The target is a ComEA family DNA-binding protein from Mycobacteriales, possibly just one domain of it: DDGEQIGVGLAPVPGQPPVLGSSVAAGSTPAPKPPPGPGAAKAKPKTGDAVDLNTATVQELDALPGVGPVTAAAIVAWRQTNGRFTSVDQLADVEGIGPARLEKLRALVRV

The starting binder is a nanobody of 122 residues: QVQLQESGGGLVQAGGSLRLSCAASGNIDRIFRAGWYRQAPGKERELVAGIGLYGTTKYADSVKGRFTISRDNAKNTVYLQMNSLKPEDTAVYYCAVTPNGSSYSPGEFQYWGQGTQVTVSS

In silico complex, binder last:
Amino acid sequence: DDGEQIGVGLAPVPGQPPVLGSSVAAGSTPAPKPPPGPGAAKAKPKTGDAVDLNTATVQELDALPGVGPVTAAAIVAWRQTNGRFTSVDQLADVEGIGPARLEKLRALVRV
Amino acid sequence: QVQLQESGGGLVQAGGSLRLSCAASGNIDRIFRAGWYRQAPGKERELVAGIGLYGTTKYADSVKGRFTISRDNAKNTVYLQMNSLKPEDTAVYYCAVTPNGSSYSPGEFQYWGQGTQVTVSS
Repeated sequence: DDGEQIGVGLAPVPGQPPVLGSSVAAGSTPAPKPPPGPGAAKAKPKTGDAVDLNTATVQELDALPGVGPVTAAAIVAWRQTNGRFTSVDQLADVEGIGPARLEKLRALVRV
Repeated sequence: QVQLQESGGGLVQAGGSLRLSCAASGNIDRIFRAGWYRQAPGKERELVAGIGLYGTTKYADSVKGRFTISRDNAKNTVYLQMNSLKPEDTAVYYCAVTPNGSSYSPGEFQYWGQGTQVTVSS
């Protein structure tokens, strides 16, 4: 787990869902800084160009294929609510990302 | 062919609890997203709770803090624990699952249960 905790971008207020859905993190807090992870290298080579899901800005995430501003904001909201990504697989739980998109993103992101 | 078997509904007094279960059987690869919806008479069907493949949950504001969705992937079963029930929770509750949907919009769900009645009396 090599994620870096970033500050809030589009954090929902406690008790109010973001406009994107009914998901709400009552008691949402700024996530603590995550520890650096073990080698997040996957079998496929990722030469350090991969976007770090835990530190990337909405702008950097928006540059990913099939990830627009709404989905990029949902990725940031997810880590603010859930603390941090510990596996790329967790993108499956982000609204806007289905199985096909997840498979295309695996080579482009890291935790 | 996938079938969803809902159970656990019934009549309960306000303040009580019920646990709904939704077991999926048949040729389902995996449950990518699951949800519980409800529809009261004269109202539109609304999402009550949703759960993703890796456990991220989503709740309607009206049930947050009282209801908990969970899943058991080994049994292909989704649960809704309903505590502190109110008469306003009275509705038919529907389980929905999808192997591939990207959101909790009803159109993203490929399989739906028949519905189970929950009635909360004062």

The site combines helical target residues, including W78, D89, A92, D93 and P99, with the loop from V94 to G98. The binder's CDR2 gathers around D93, while CDR1 and CDR3 meet the loop and P99. Numbering runs sequentially along each chain, not by an antibody scheme. All the structures and binding effects here come from computation, not measurement. Each variant is built on the current lead, the best design so far, and every change is to the binder.

We begin with Y54F, K58T and T98R. Y54 rests against the target's D89, A92 and D93, K58 forms a salt bridge with its E95, and T98 has no steady contact. This variant is predicted to engage the target far less strongly than the starting design. It cannot be placed reliably, but threonine cannot form a salt bridge, which may be part of the cost.

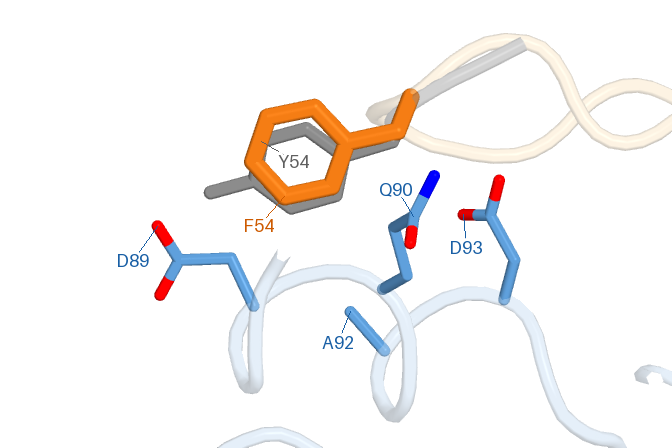
Y54F, overlaid on the earlier pose near the target's D89, A92 and D93, with the old side chain gray, the new one orange and target residues blue. These views use one predicted model apiece and draw its polar contacts as dashes; the text follows the consensus of the predictions, so the two can differ.

Next come T56D, N100R and S102D. T56 hydrogen-bonds to the target's W78 and D93, N100 touches its P99, and S102 lies along G96 and I97. In silico, affinity declines sharply relative to the current lead. No dependable pose emerges, though an aspartate at 56 would plausibly repel the target's D93.

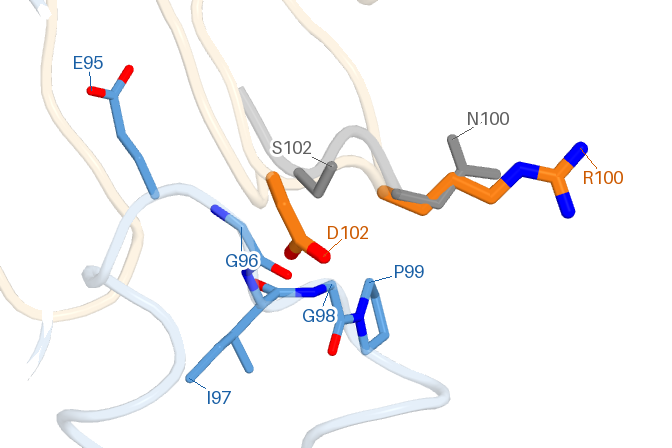
S102D and N100R, overlaid on the earlier pose beside target residues E95 to P99.

Another variant combines K58H, N100S and S103D. K58 pairs with the target's E95, N100 meets its P99, and S103 only grazes E95. Against the current lead, it likely loses on binding by a wide margin. S100 still meets P99, and H58 still touches E95, but the salt bridge is gone. With D103 also brushing E95 and G96, the binder has probably traded attraction to that glutamate for repulsion.

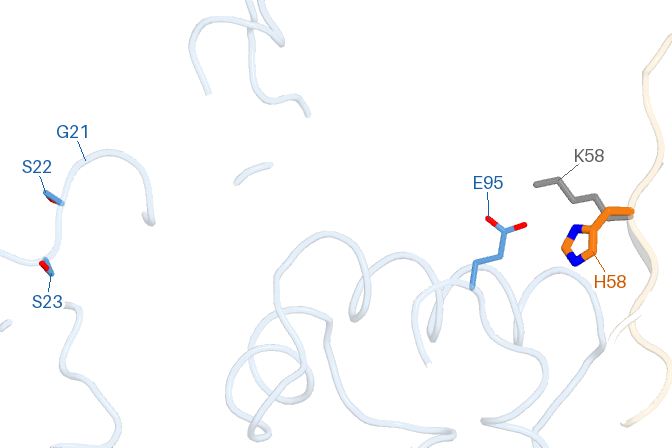
K58H with the target's E95 and G21 to S23.

The binder is next altered by N100D and S102A. N100 sits against the target's P99, and S102 lies on G96 and I97, bonding to G96 backbone to backbone. The modelled grip tightens, and this variant becomes the current lead. Both new residues keep the old contacts, and the backbone of the binder's Y104 gains a hydrogen bond to E95. The serine hydroxyl appears dispensable, and CDR3 may settle better, though neither change can be credited alone.

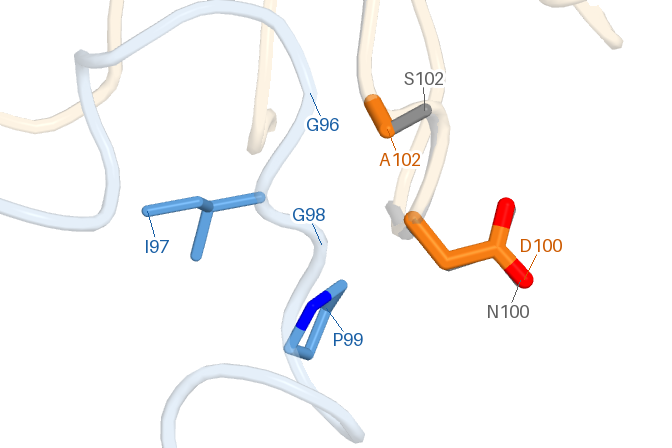
S102A and N100D beside target residues G96 to P99.

Now take L53F and K58G. L53 bonds through its backbone to the target's D93, and K58 supplies the salt bridge to E95. The model expects binding to fall steeply. The binder's position is left uncertain, but glycine removes both the charge and the reach of lysine, a likely contributor.

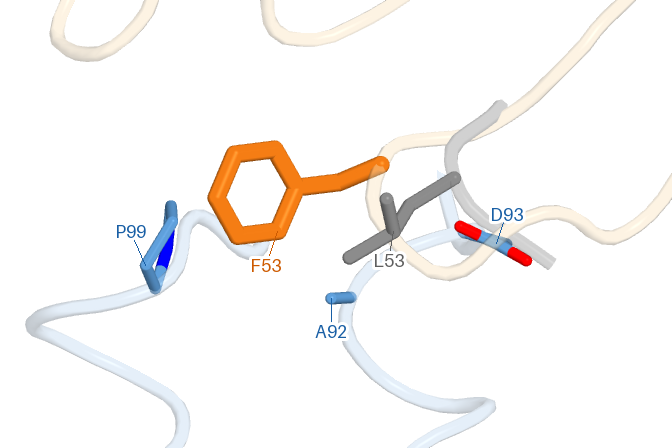
L53F near the target's A92, D93 and P99.

D100N and Y104D both fall in CDR3. D100 touches the target's P99, while Y104 leans on E95 and bonds to it through the backbone. Once these changes are in the sequence, predicted affinity is much lower, with no trustworthy pose. The starting design accommodated N100, so suspicion falls more on Y104D, which replaces an aromatic ring with a negative charge beside a glutamate.

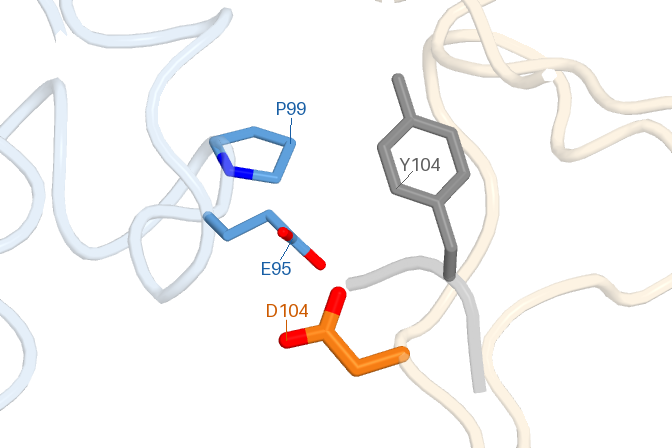
Y104D, overlaid on the earlier pose with the target's E95 and P99.

The next variant carries G52D, T56K and P99F. G52 skims the target's D93, T56 bonds to W78 and D93, and the binder's P99 lightly brushes the target's own P99. It is computed to engage far less strongly than the current lead and finds no clear placement. Lysine might seem a natural partner for D93, but it probably cannot copy threonine's short-range bonds, and D52 brings a like charge close to D93.

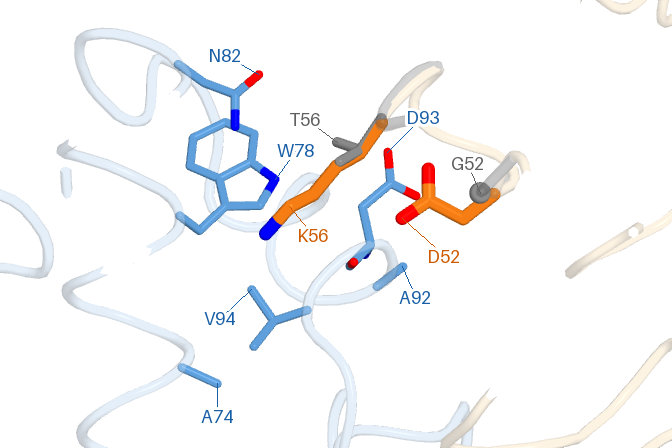
T56K and G52D, overlaid on the earlier pose near the target's W78, A92, D93 and V94.

Then come F32W, Y54T and G55H. F32 covers the target's A92, G98 and P99, Y54 touches D89 and A92, and the backbones of Y54 and G55 bond to D93. In silico, affinity improves over the current lead, and all three changes carry forward. W32 reaches L102 as well and bonds to the backbone of I97, using a ring NH that phenylalanine lacks. T54 touches D89 and Q90 and adds a side-chain bond to D93, while H55 keeps its backbone bond.

Elsewhere, the binder's R33 gains a bond to D93's backbone and L53 meets A92, although Y104 loses its bond to E95. The larger ring and added polar contacts plausibly share the credit.

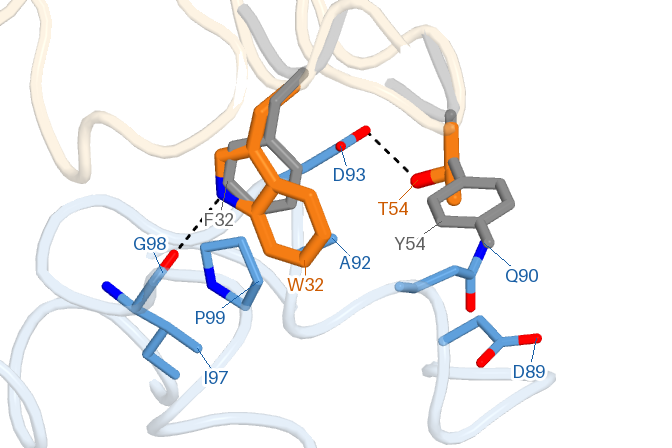
F32W and Y54T among the target's D89, Q90, A92, D93 and I97 to P99.

R30K and L53F follow. R30 makes only glancing contact with the target's P99, while L53 sits against A92 and bonds to D93. Against the current lead, this pair likely loses on binding. K30 grazes P99 as before, and F53 keeps the backbone bond but loses A92, suggesting that a rigid ring fits here less well than leucine.

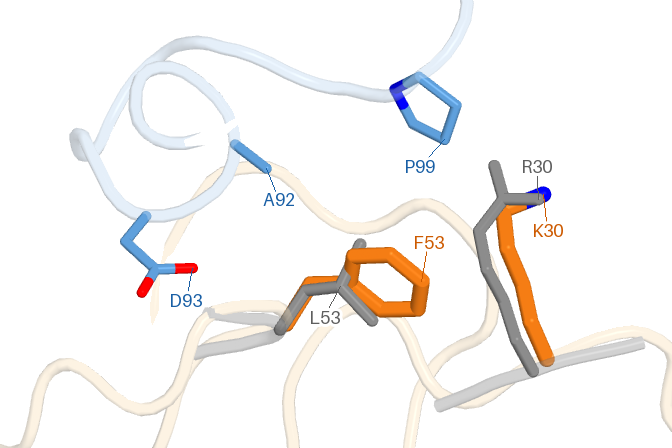
L53F and R30K with the target's A92, D93 and P99.

The binder is now altered by G52S, T56I and D100S. G52 lies at the edge of the target's D93, T56 bonds to W78 and D93, and D100 meets P99. The predicted grip loosens greatly, and the pose is unresolved. Isoleucine branches like threonine but has no hydroxyl, so lost hydrogen bonds are one likely cause.

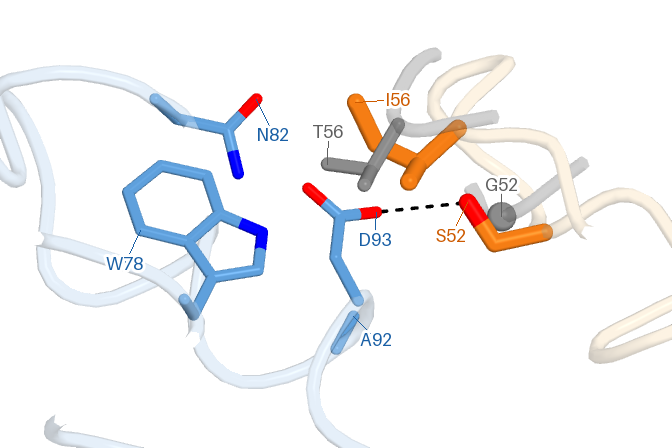
T56I and G52S near the target's W78, N82, A92 and D93.

Consider A34G, G52A and T54Y, which restores the original tyrosine. A34 has no steady contact, G52 skims the target's D93, and T54 touches D89 and Q90 and bonds to D93. The model expects binding to rise, making this the current lead. The pose shifts: A52 now rests on D93, Y54 spreads across D89, A92 and D93, and G34 stays clear of the target. The side-chain bonds from T54 and R33 to D93 disappear, so a closer fit may outweigh them. Threonine's place in an earlier gain did not make it necessary.

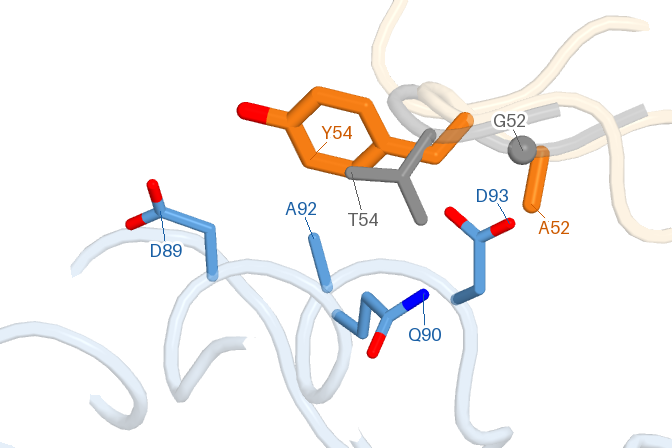
T54Y and G52A beside the target's D89, Q90, A92 and D93.

Next are R33P and Y104E. R33 bonds to the target's backbone at A92, V94 and I97, and Y104 lies against E95. With these changes in place, computed affinity is far lower, and no convincing complex forms. Proline cannot donate arginine's hydrogen bonds, and glutamate would face a like charge, so either could be responsible.

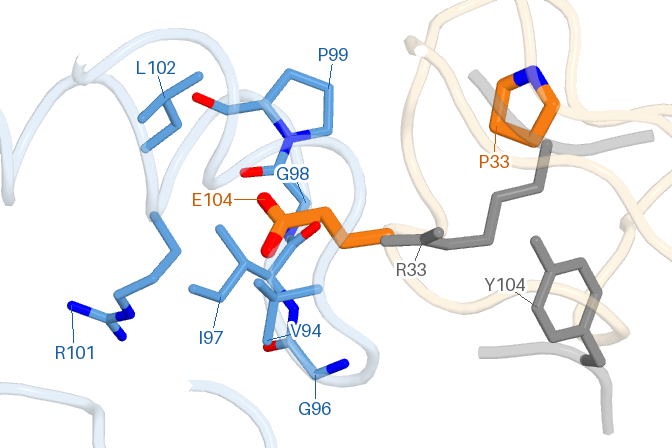
Y104E and R33P, overlaid on the earlier pose near the target's V94, G96 to P99, R101 and L102.

Another set is R30L, R33K and T56S. R30 brushes the target's P99, R33 holds the backbone of A92, V94 and I97, and T56 bonds to W78 and D93. This variant is predicted to engage much less strongly than the current lead. The pose moves and L30 has no lasting contact. S56 preserves threonine's bonds, but K33 reaches only A92. That points to the shape of arginine's broad, flat tip mattering beyond its charge.

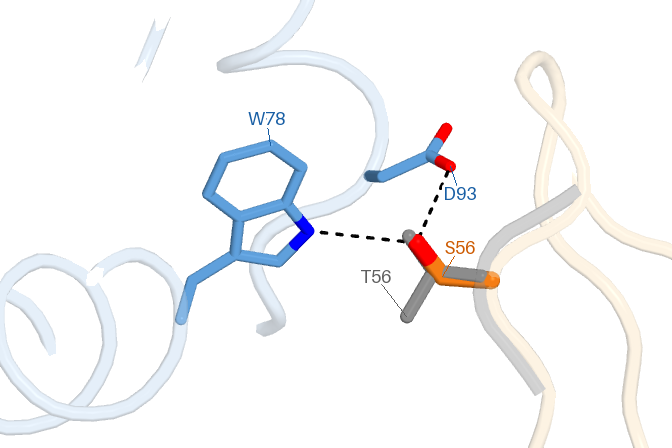
T56S with the target's W78 and D93.

L53V and Y104G both shrink side chains. L53 contacts the target's A92 and D93, and Y104 covers E95. In silico, affinity declines steeply relative to the current lead. There is no reliable pose to inspect, but valine may fall short of A92, and glycine leaves no side chain to cover E95.

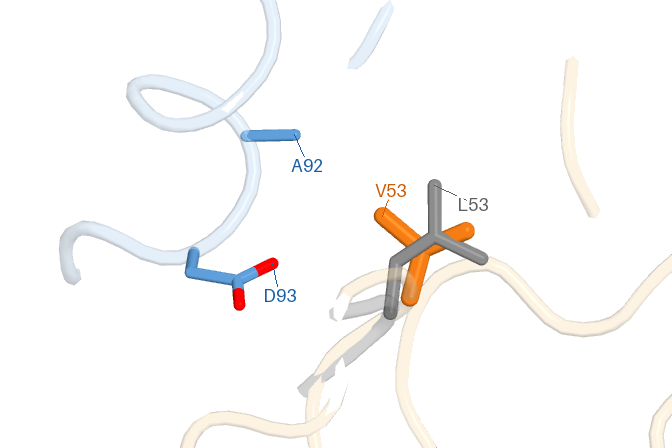
L53V beside the target's A92 and D93.

Now come R30V, L53F and A102R. R30 grazes the target's P99, L53 meets A92 and D93, and A102 lies along G96 and I97. Against the current lead, this variant likely loses heavily on binding. R102 adds a bond to G96's backbone but gives up I97, F53 again lacks the A92 contact, and V30 makes no steady contact. In the shifted pose, the binder's Y54 no longer leans on D93 and H55 loses its bond there. The added bulk may unseat CDR2.

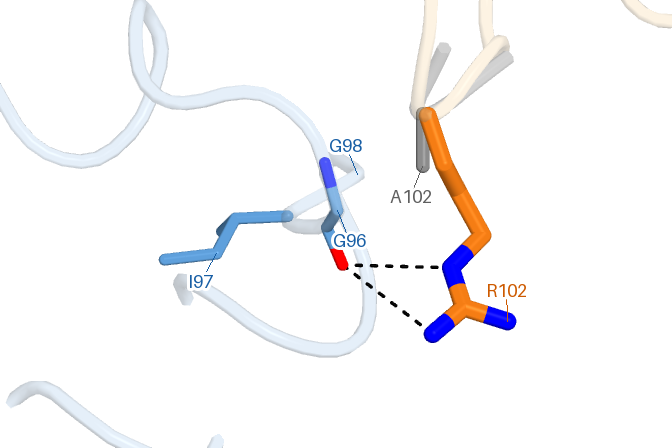
A102R with the target's G96, I97 and G98.

The binder is altered by W32F, T56I and D100V. W32 spans the target's A92, G98, P99 and L102 and bonds to I97, T56 bonds to W78 and D93, and D100 touches P99. The modelled grip becomes far looser, with no settled pose. Earlier leads tolerated F32, so the loss of polar groups at 56 and 100 seems the likelier explanation.

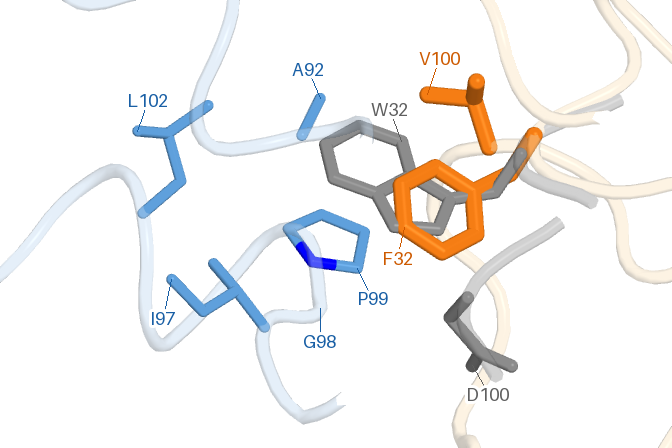
W32F and D100V, overlaid on the earlier pose near the target's A92, I97 to P99 and L102.

The best design overall is the lead produced by A34G, G52A and T54Y. It differs from the start by F32W, A34G, G52A, G55H, N100D and S102A, and is predicted to bind far better, with a confidently modelled interface.

Its sequence is: QVQLQESGGGLVQAGGSLRLSCAASGNIDRIWRGGWYRQAPGKERELVAGIALYHTTKYADSVKGRFTISRDNAKNTVYLQMNSLKPEDTAVYYCAVTPDGASYSPGEFQYWGQGTQVTVSS

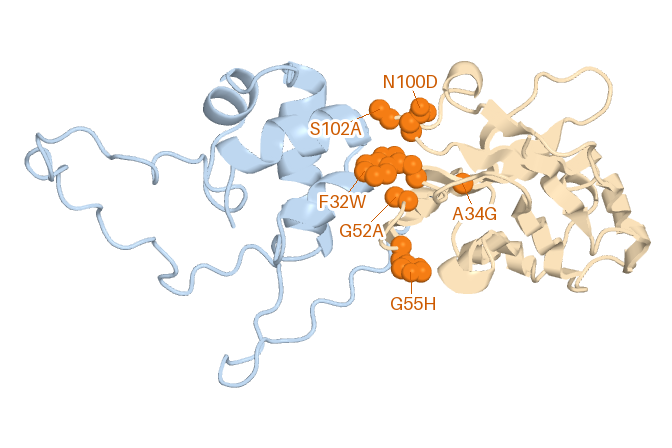
The whole final complex, with the target pale blue, the binder pale orange and side chains that differ from the start as orange spheres.

So what does this target want? Because changes always came in groups, individual preferences remain inferences. Around the target's D93, the predictions favor a CDR2 that offers backbone hydrogen bonds from positions 53 to 56, with a small alanine at 52, leucine at 53 against A92, tyrosine at 54 and threonine at 56, whose hydroxyl reaches W78 and D93. Along the target's loop, they favor tryptophan at 32, arginine at 33 to hold the exposed backbone, and a small residue at 102 against G96 and I97. The target's E95 is best met by lysine at 58 and tyrosine at 104. Aspartate at 100 suits the lead, though its contact with the target's P99 does not explain why.

The predictions argue against placing acids beside the target's D93 or E95, giving up the salt bridge at 58 or the hydroxyl at 56, and replacing R33, even with lysine. Variants with a ring at 53 or a charged residue at 102 also fared worse in the model.